# Mutating a minibinder against a MarR family regulator

The target was a MarR family DNA-binding transcriptional regulator from Tepidiphilus.

Target sequence: MNTTDHFGVLLHEVARSWRTELDRRLRHLGLSQSQWLVLIKLPEEGLTQTALARKVGIEGSTLVRLLDRLQANGWIERRDVPGDRRAKRVVPTAKAKTLQHEVAVIAQALREQLLAGIDPARVAIAAEVLSQLRQKLENLHD

Starting binder sequence: SSAYNYAKTMYEKILPIAEKAEKDGDYDQALRLYKFLLEQAEEAYKYAKEEEKESRKQDIEATKAKIRELEAKLQ

This is the structural model for those sequences.
């Protein structure tokens, strides 16, 4: 197979398979993929709902429903933003910070398994290509 | 084996996270983490070489004792 002809398909398939395998390894958390994705994207200082929806890549109304459930189960809090009564900042609780650390350990172990036996120089070249593609995609629309 | 190395690595790297949750008084999270650690300790024991079996058995027993302790605190 000519990898140049199918680069976009391979990129999509690898990204999906990687996330599916990570989700399998996180099954013991009892969280849906949507739920742990939201949690791992939250920095310690939090994000507005709009920024978080953009970072996760989901619609705002979908995020609101996820946040309601995550808050009810003690994973996040919503705090007022000084100077803006209509904006809420979503902040991870201590419970969520513990989970974020656990997920980081598992995600790194998977990454190490998948990259094992691949020449680091070739991995670095691939990462450079992906970074250039990301920049080109960002520049297409602002 | 590959299965042994993964399970042992998970145990070693998650244990400090469980210990911190316990020290911080978050017993629900500590219990959840120690239950995962028990699964990893049992998996490591399953694939352990003979010279590794006793150490992994000690991990299992220590982890079970922690679970009993935390369950008592949550009741």
């Amino acid at each position: 197979m000519n990898t140049t002809d199918h680069f976009g398909v391979l990129l999509h398939e690898v990204a999906r398979s990687w996330r599916t395998e990570l989700d399998r390894r996180l099954r013991h958390l009892g969280l849906s993929q949507s739920q742990w994705l939201v949690l791992i994207k939250l920095p310690e200082e939090g994000l507005t709902q709009t920024a978080l929806a953009r970072k996760v890549g989901i619609e705002g109304s979908t995020l609101v429903r996820l946040l309601d459930r995550l808050q009810a189960n003690g994973w996040i809090e919503r705090r007022d933003v000084p100077g803006d009564r209509r904006a809420k900042r979503v902040v991870p609780t201590a419970k969520a910070k513990t989970l974020q650390h656990e997920v980081a350990v598992i995600a790194q172990a998977l990454r190490e398994q998948l990259l094992a036996g691949i020449d680091p120089a070739r991995v670095a070249i691939a990462a450079e290509v992906l970074s250039q593609l990301r920049q080109k995609l960002e520049n297409l629309h602002d | 084996s590959s299965a042994y190395n993964y399970a042992k690595t998970m145990y070693e790297k998650i244990l400090p996270i469980a210990e911190k949750a316990e020290k911080d008084g978050d017993y629900d999270q500590a219990l959840r983490l120690y239950k995962f650690l028990l699964e990893q300790a049992e998996e490591a024991y399953k694939y352990a070489k003979e010279e590794e079996k006793e150490s992994r058995k000690q991990d299992i027993e220590a982890t079970k004792a922690k679970i009993r302790e935390l369950e008592a605190k949550l009741q």

All structures and binding changes described here were computational predictions, not experimental observations.

## Step 1: I14Y

Binder I14, on helix 1, lay against target E102 and V105. Replacing it with tyrosine was predicted to be very harmful. The mutant could not be placed reliably on the target, perhaps because the site lacked room for an aromatic ring.

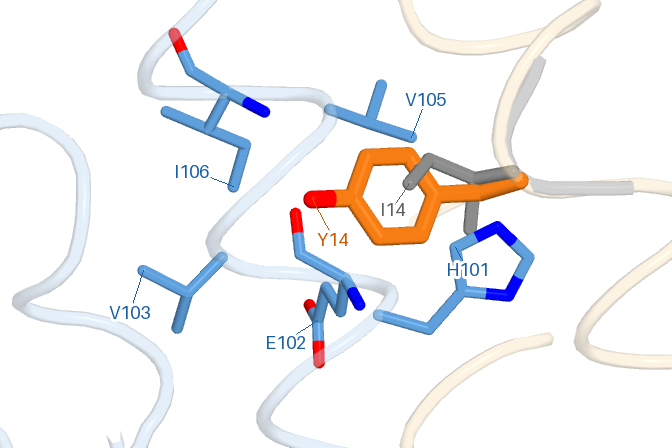
I14Y overlaid on the parent pose, with the old side chain gray, the new one orange, and target H101, E102, V105 and I106 blue. Throughout, dashed lines are the polar contacts of just the one model drawn; the text follows the consensus of the predictions, so the two can differ.

## Step 2: I14M

Methionine replaced the same isoleucine beside target E102 and V105. This mutant ranked lower than the parent sequence. M14 kept both contacts and reached target I106, so lost contacts were not the explanation; ordering a flexible side chain may have carried a cost.

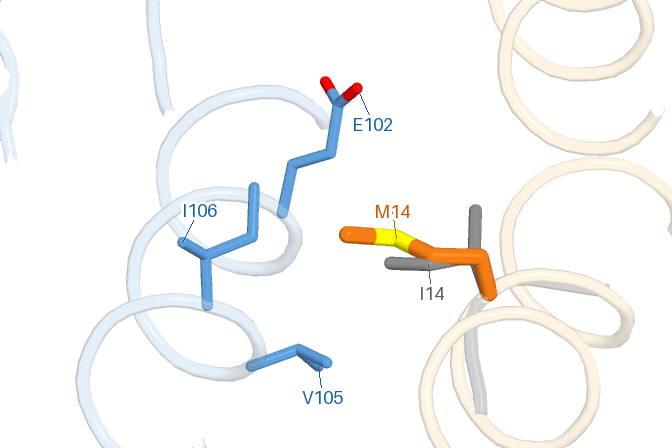
I14M beside target E102, V105 and I106.

## Step 3: Y6H+L33I

Binder Y6, on helix 1, rested on target R25, while binder L33, on helix 2, met target E102. Changing them to histidine and isoleucine lowered the ranking. H6 only grazed target R25 and Q113, and I33 only brushed target T98 and E102. Looser packing at either position could have been responsible.

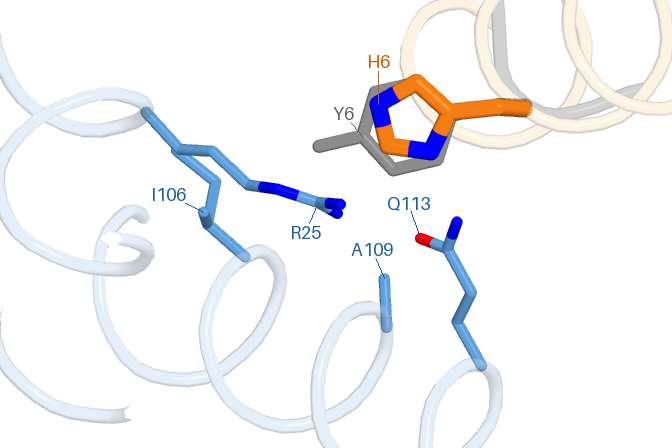
Y6H near target R25, I106, A109 and Q113.

## Step 4: I14V

Valine shortened binder I14, the neighbor of target E102 and V105, by one carbon. The mutation was predicted to be harmful. V14 scarcely reached V105 and probably underfilled the site, although binder M10 gained a contact with target A109.

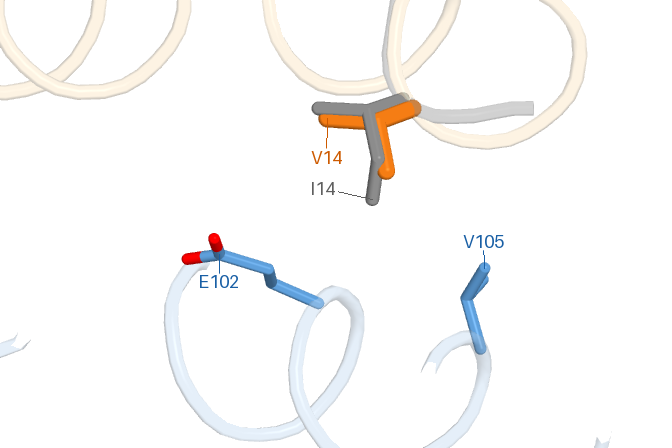
I14V beside target E102 and V105.

## Step 5: Y6F+M10F

Phenylalanine replaced both binder Y6, which touched target R25, and binder M10, which sat against target V105 and I106. The pair ranked far lower, and no dependable binding arrangement emerged. The missing hydroxyl at position 6 or the rigid ring at position 10 might have been the cause.

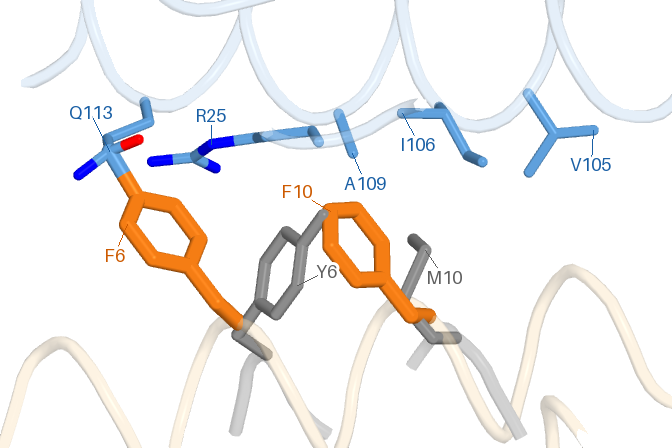
Y6F+M10F with target R25, V105, I106, A109 and Q113.

## Step 6: Y6H+Q29K

Binder Y6, next to target R25, became histidine. Binder Q29, which leaned on target K95 from helix 2 and hydrogen-bonded to its backbone, became lysine. Together they were predicted to be very harmful, leaving the binder's placement uncertain. Repulsion between the two lysines was plausible, but the histidine may also have contributed.

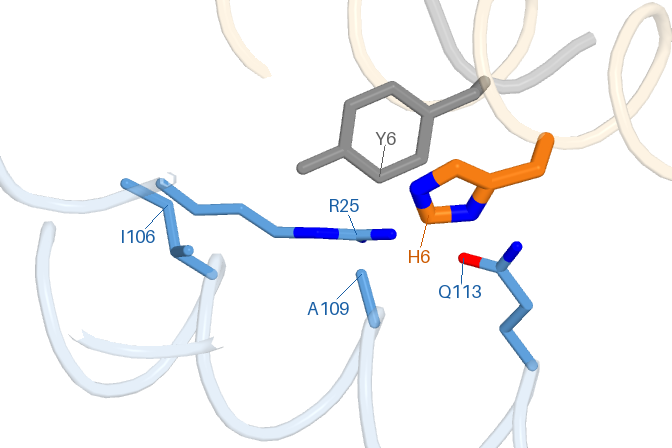
Y6H alongside target R25, I106, A109 and Q113.

## Step 7: E42K+A72K

Binder E42 on helix 2 and A72 on helix 3, neither in lasting contact with the target, both became lysine. This was predicted to be harmless but offered no clear gain, so the parent sequence was kept. Neither lysine engaged the target, which probably explained the tolerance for added positive charge.

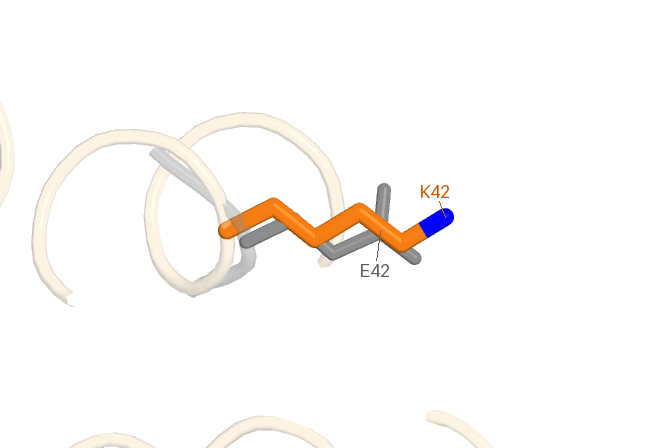
E42K, with no target residue close enough to draw.

## Step 8: I17V

On helix 1, binder I17 contacted target H101. Trimming it to valine sent the design far lower in the ranking. V17 still touched H101, and binder Y6 gained a hydrogen bond to target R25, so the contacts did not explain the drop.

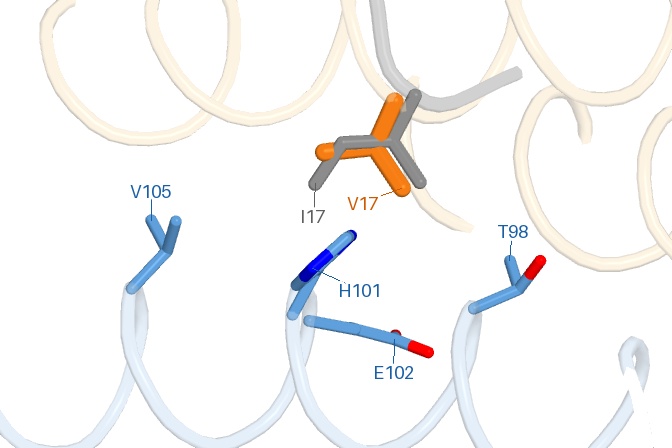
I17V among target T98, H101, E102 and V105.

## Step 9: K13D+I17K

Binder K13, lying along target V105, became aspartate, and binder I17, against target H101, became lysine. The combination ranked far lower and gave no trustworthy complex. Aspartate lacks lysine's long hydrocarbon stem, and K17 introduced charge at a nonpolar position; either could have disrupted packing.

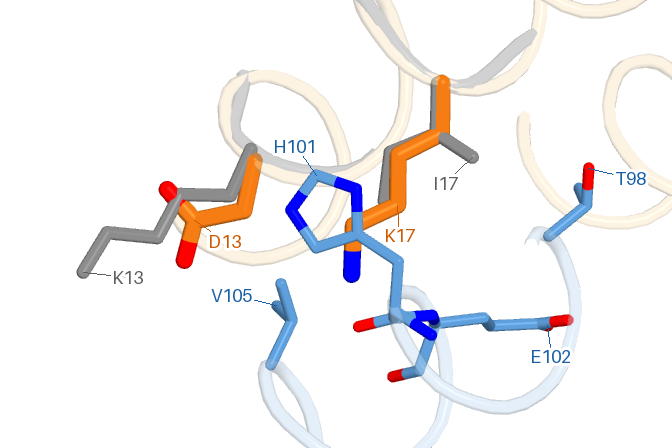
K13D+I17K overlaid on the parent pose, with target T98, H101, E102 and V105.

## Step 10: Q29Y

Tyrosine replaced binder Q29, whose packing and hydrogen bond both involved target K95. The mutation was predicted to be helpful, and this design became the parent sequence.

Y29 nestled among target W75, K95, T98 and L99, hydrogen-bonding to target E102 and the L99 backbone. Its ring probably filled a partly nonpolar site that glutamine had left open, while its hydroxyl suited the polar groups there.

Elsewhere, binder Y6 traded packing against target R25 for a hydrogen bond to it, binder M10 reached target A109, and binder I17 reached target E102. Binder R32 lost its salt bridge to E102.

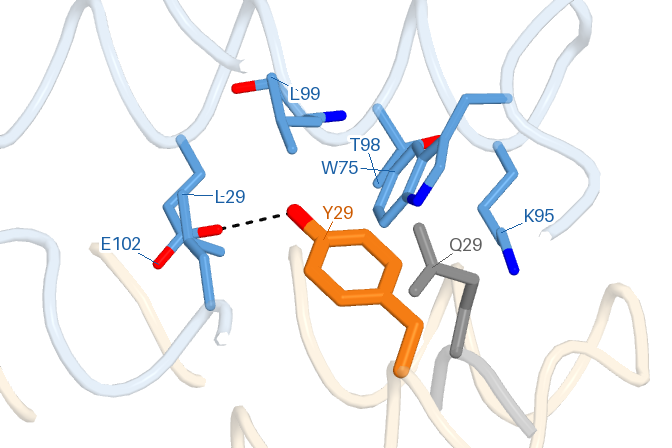
Q29Y among target L29, W75, K95, T98, L99 and E102.

## Step 11: Y6L+D24S

Binder Y6 now hydrogen-bonded to target R25, whereas binder D24 only skimmed target T98. With leucine and serine in their places, the design ranked far below the Q29Y parent sequence. Its docking was unresolved. Leucine's side chain cannot form that hydrogen bond, making it the likelier cause, though D24S was not tested separately.

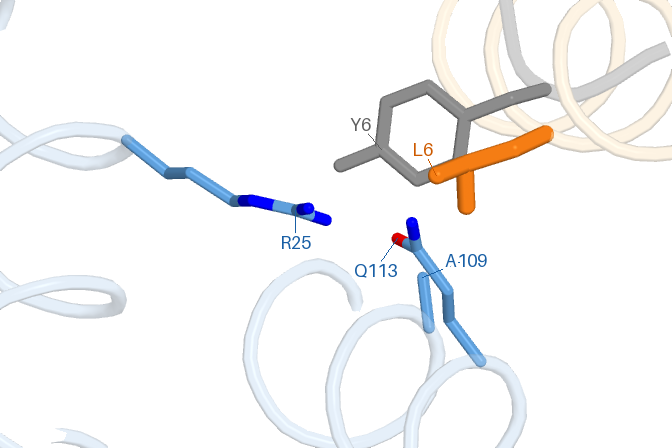
Y6L near target R25, A109 and Q113.

## Step 12: I14T

Threonine took the place of binder I14, which rested on target V105. The change was predicted to be highly harmful, with no reliable fit to the target. A smaller, polar side chain was presumably a poor partner for that valine.

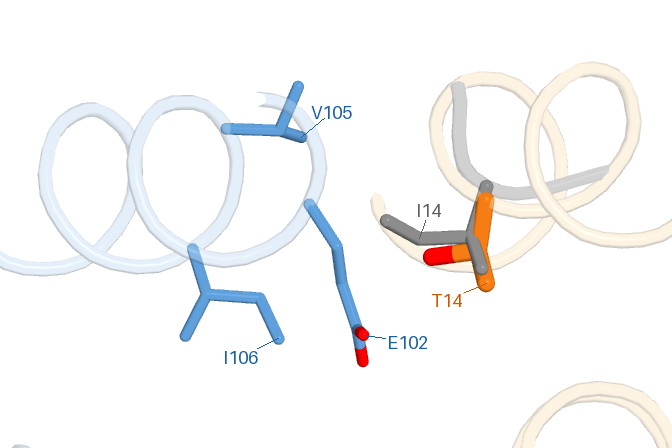
I14T overlaid on the parent pose beside target E102, V105 and I106.

## Step 13: F36Q

Binder F36, on helix 2, lay against target H28 and was changed to glutamine. The ranking fell far lower, and the model could not settle on a complex. This suggested that a broad aromatic surface suited the histidine better than a flexible amide did.

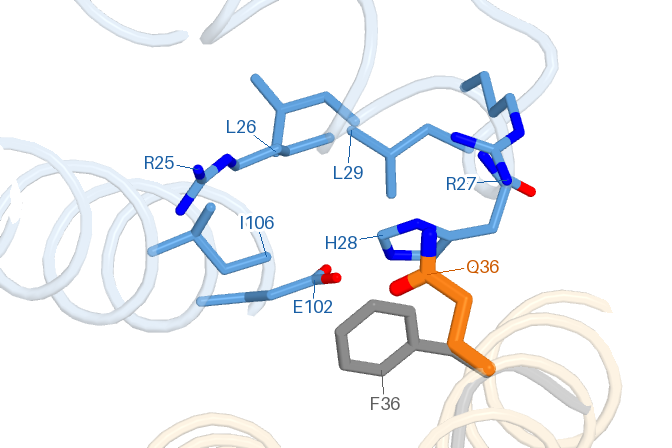
F36Q overlaid on the parent pose, with target R25 through L29, E102 and I106.

## Step 14: I17T

Binder I17, now touching target H101 and E102, became threonine. The mutant ranked far lower and had no well-defined bound position. Threonine and valine are both shorter than isoleucine, so reach may have mattered here as well as polarity.

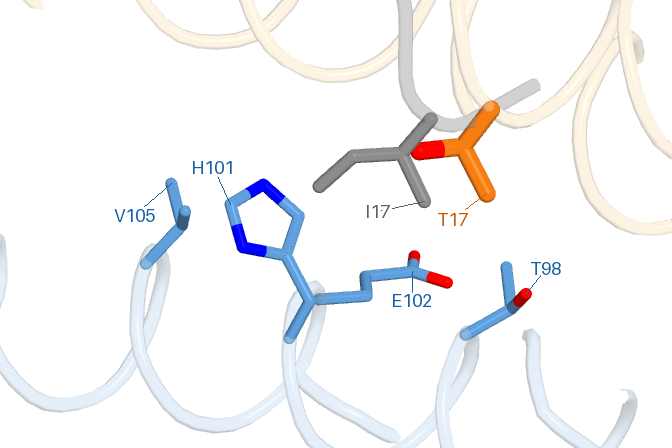
I17T among target T98, H101, E102 and V105.

## Step 15: D28L+R32K

Binder D28 formed a salt bridge with target K95. Binder R32 lay against target H28 and L29 and hydrogen-bonded to the H28 backbone. Substituting leucine and lysine, respectively, was predicted to be harmful.

L28 made no persistent contact, while K32 gave up H28 but touched target L29 and bonded to its backbone. The loss of an acidic partner for K95 was one possible reason, but the two effects were not separated.

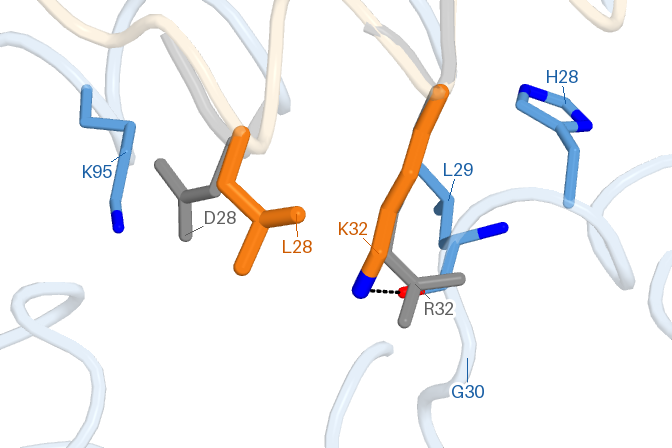
D28L+R32K with target H28, L29, G30 and K95.

## Step 16: I14L

Binder I14, against target V105, was exchanged for its isomer leucine. The ranking stayed about level, and the parent sequence was retained. L14 touched target E102, V105 and I106, while binder D28 lost its salt bridge to target K95. Matching isoleucine's size and nonpolar character apparently sufficed.

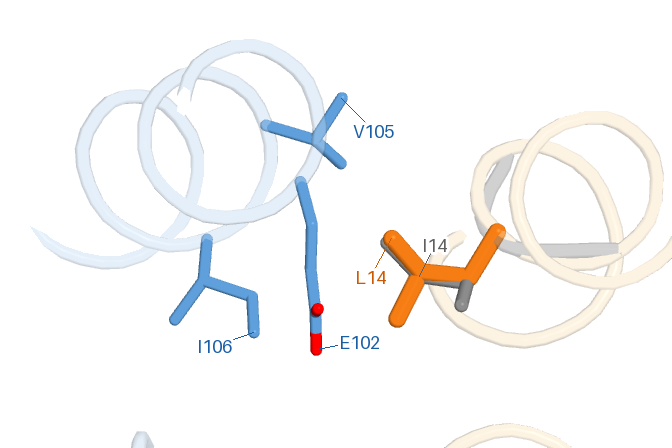
I14L beside target E102, V105 and I106.

## Step 17: I17F+Y29R

Phenylalanine replaced binder I17 beside target H101 and E102, and arginine replaced binder Y29 among target W75, K95, T98, L99 and E102. The pair was predicted to be very harmful and yielded no convincing complex. Crowding at position 17, loss of the tyrosine ring or positive charge near K95 could each have contributed.

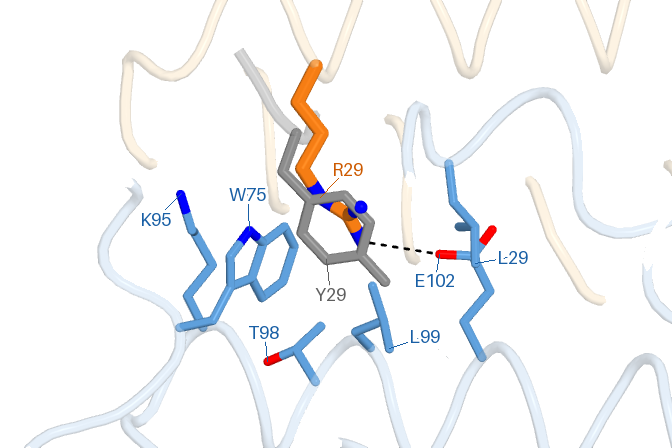
Y29R among target L29, W75, K95, T98, L99 and E102.

## Step 18: R32K+F36Y

Binder R32, contacting target H28 and L29, became lysine, and binder F36, also against H28, became tyrosine. The design ranked higher, and both mutations were kept.

K32 touched target L29 and hydrogen-bonded to its backbone. Y36 retained target H28 and extended to target I106, while binder Y6 gained contact with target Q113. The broader packing may have helped. However, neither mutation was tested alone, and R32K had also appeared in a lower-ranking pair, so the credit belonged to the combination.

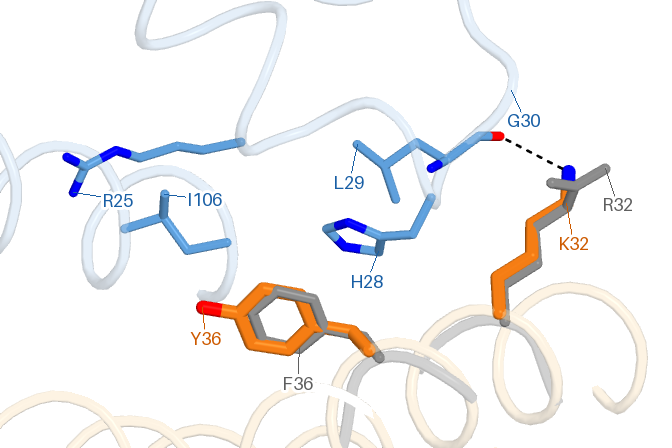
R32K+F36Y with target R25, H28, L29, G30 and I106.

## Q29Y+R32K+F36Y

The best design carried these three helix 2 mutations. It ranked far higher than the starting binder, and its interface was predicted with confidence.

Final binder sequence: SSAYNYAKTMYEKILPIAEKAEKDGDYDYALKLYKYLLEQAEEAYKYAKEEEKESRKQDIEATKAKIRELEAKLQ

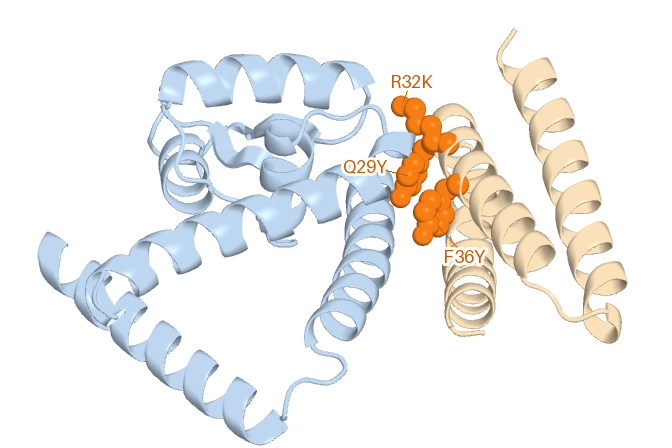
The final complex, with the target pale blue, the binder pale orange and the Q29Y+R32K+F36Y side chains as orange spheres.

## What the predictions favored

On binder helix 1, the predictions favored a nonpolar ridge: M10 against target V105, I106 and A109, isoleucine or leucine at position 14 against V105, and I17 against target H101 and E102. Binder K13 also lay along V105, and binder Y6 combined a hydrogen bond to target R25 with packing against target A109 and Q113. Positions 6, 10 and 13 were changed only in pairs, so their individual needs were less certain.

On helix 2, the clearest gain came from tyrosine at binder position 29, offering a ring and a hydroxyl to the site around target W75, L99 and E102. Position 36 favored an aromatic residue against target H28, with tyrosine ranking best in combination with binder K32. Binder L33 added packing against E102, and binder D28 and E39 formed salt bridges with target K95 and R27, respectively, though their separate value was not established.

The predictions argued against shorter or polar side chains at binder positions 14 and 17, tyrosine or methionine at 14, and glutamine at 36. With less certainty, they also disfavored replacing binder Y6 or putting a positive charge at binder position 29.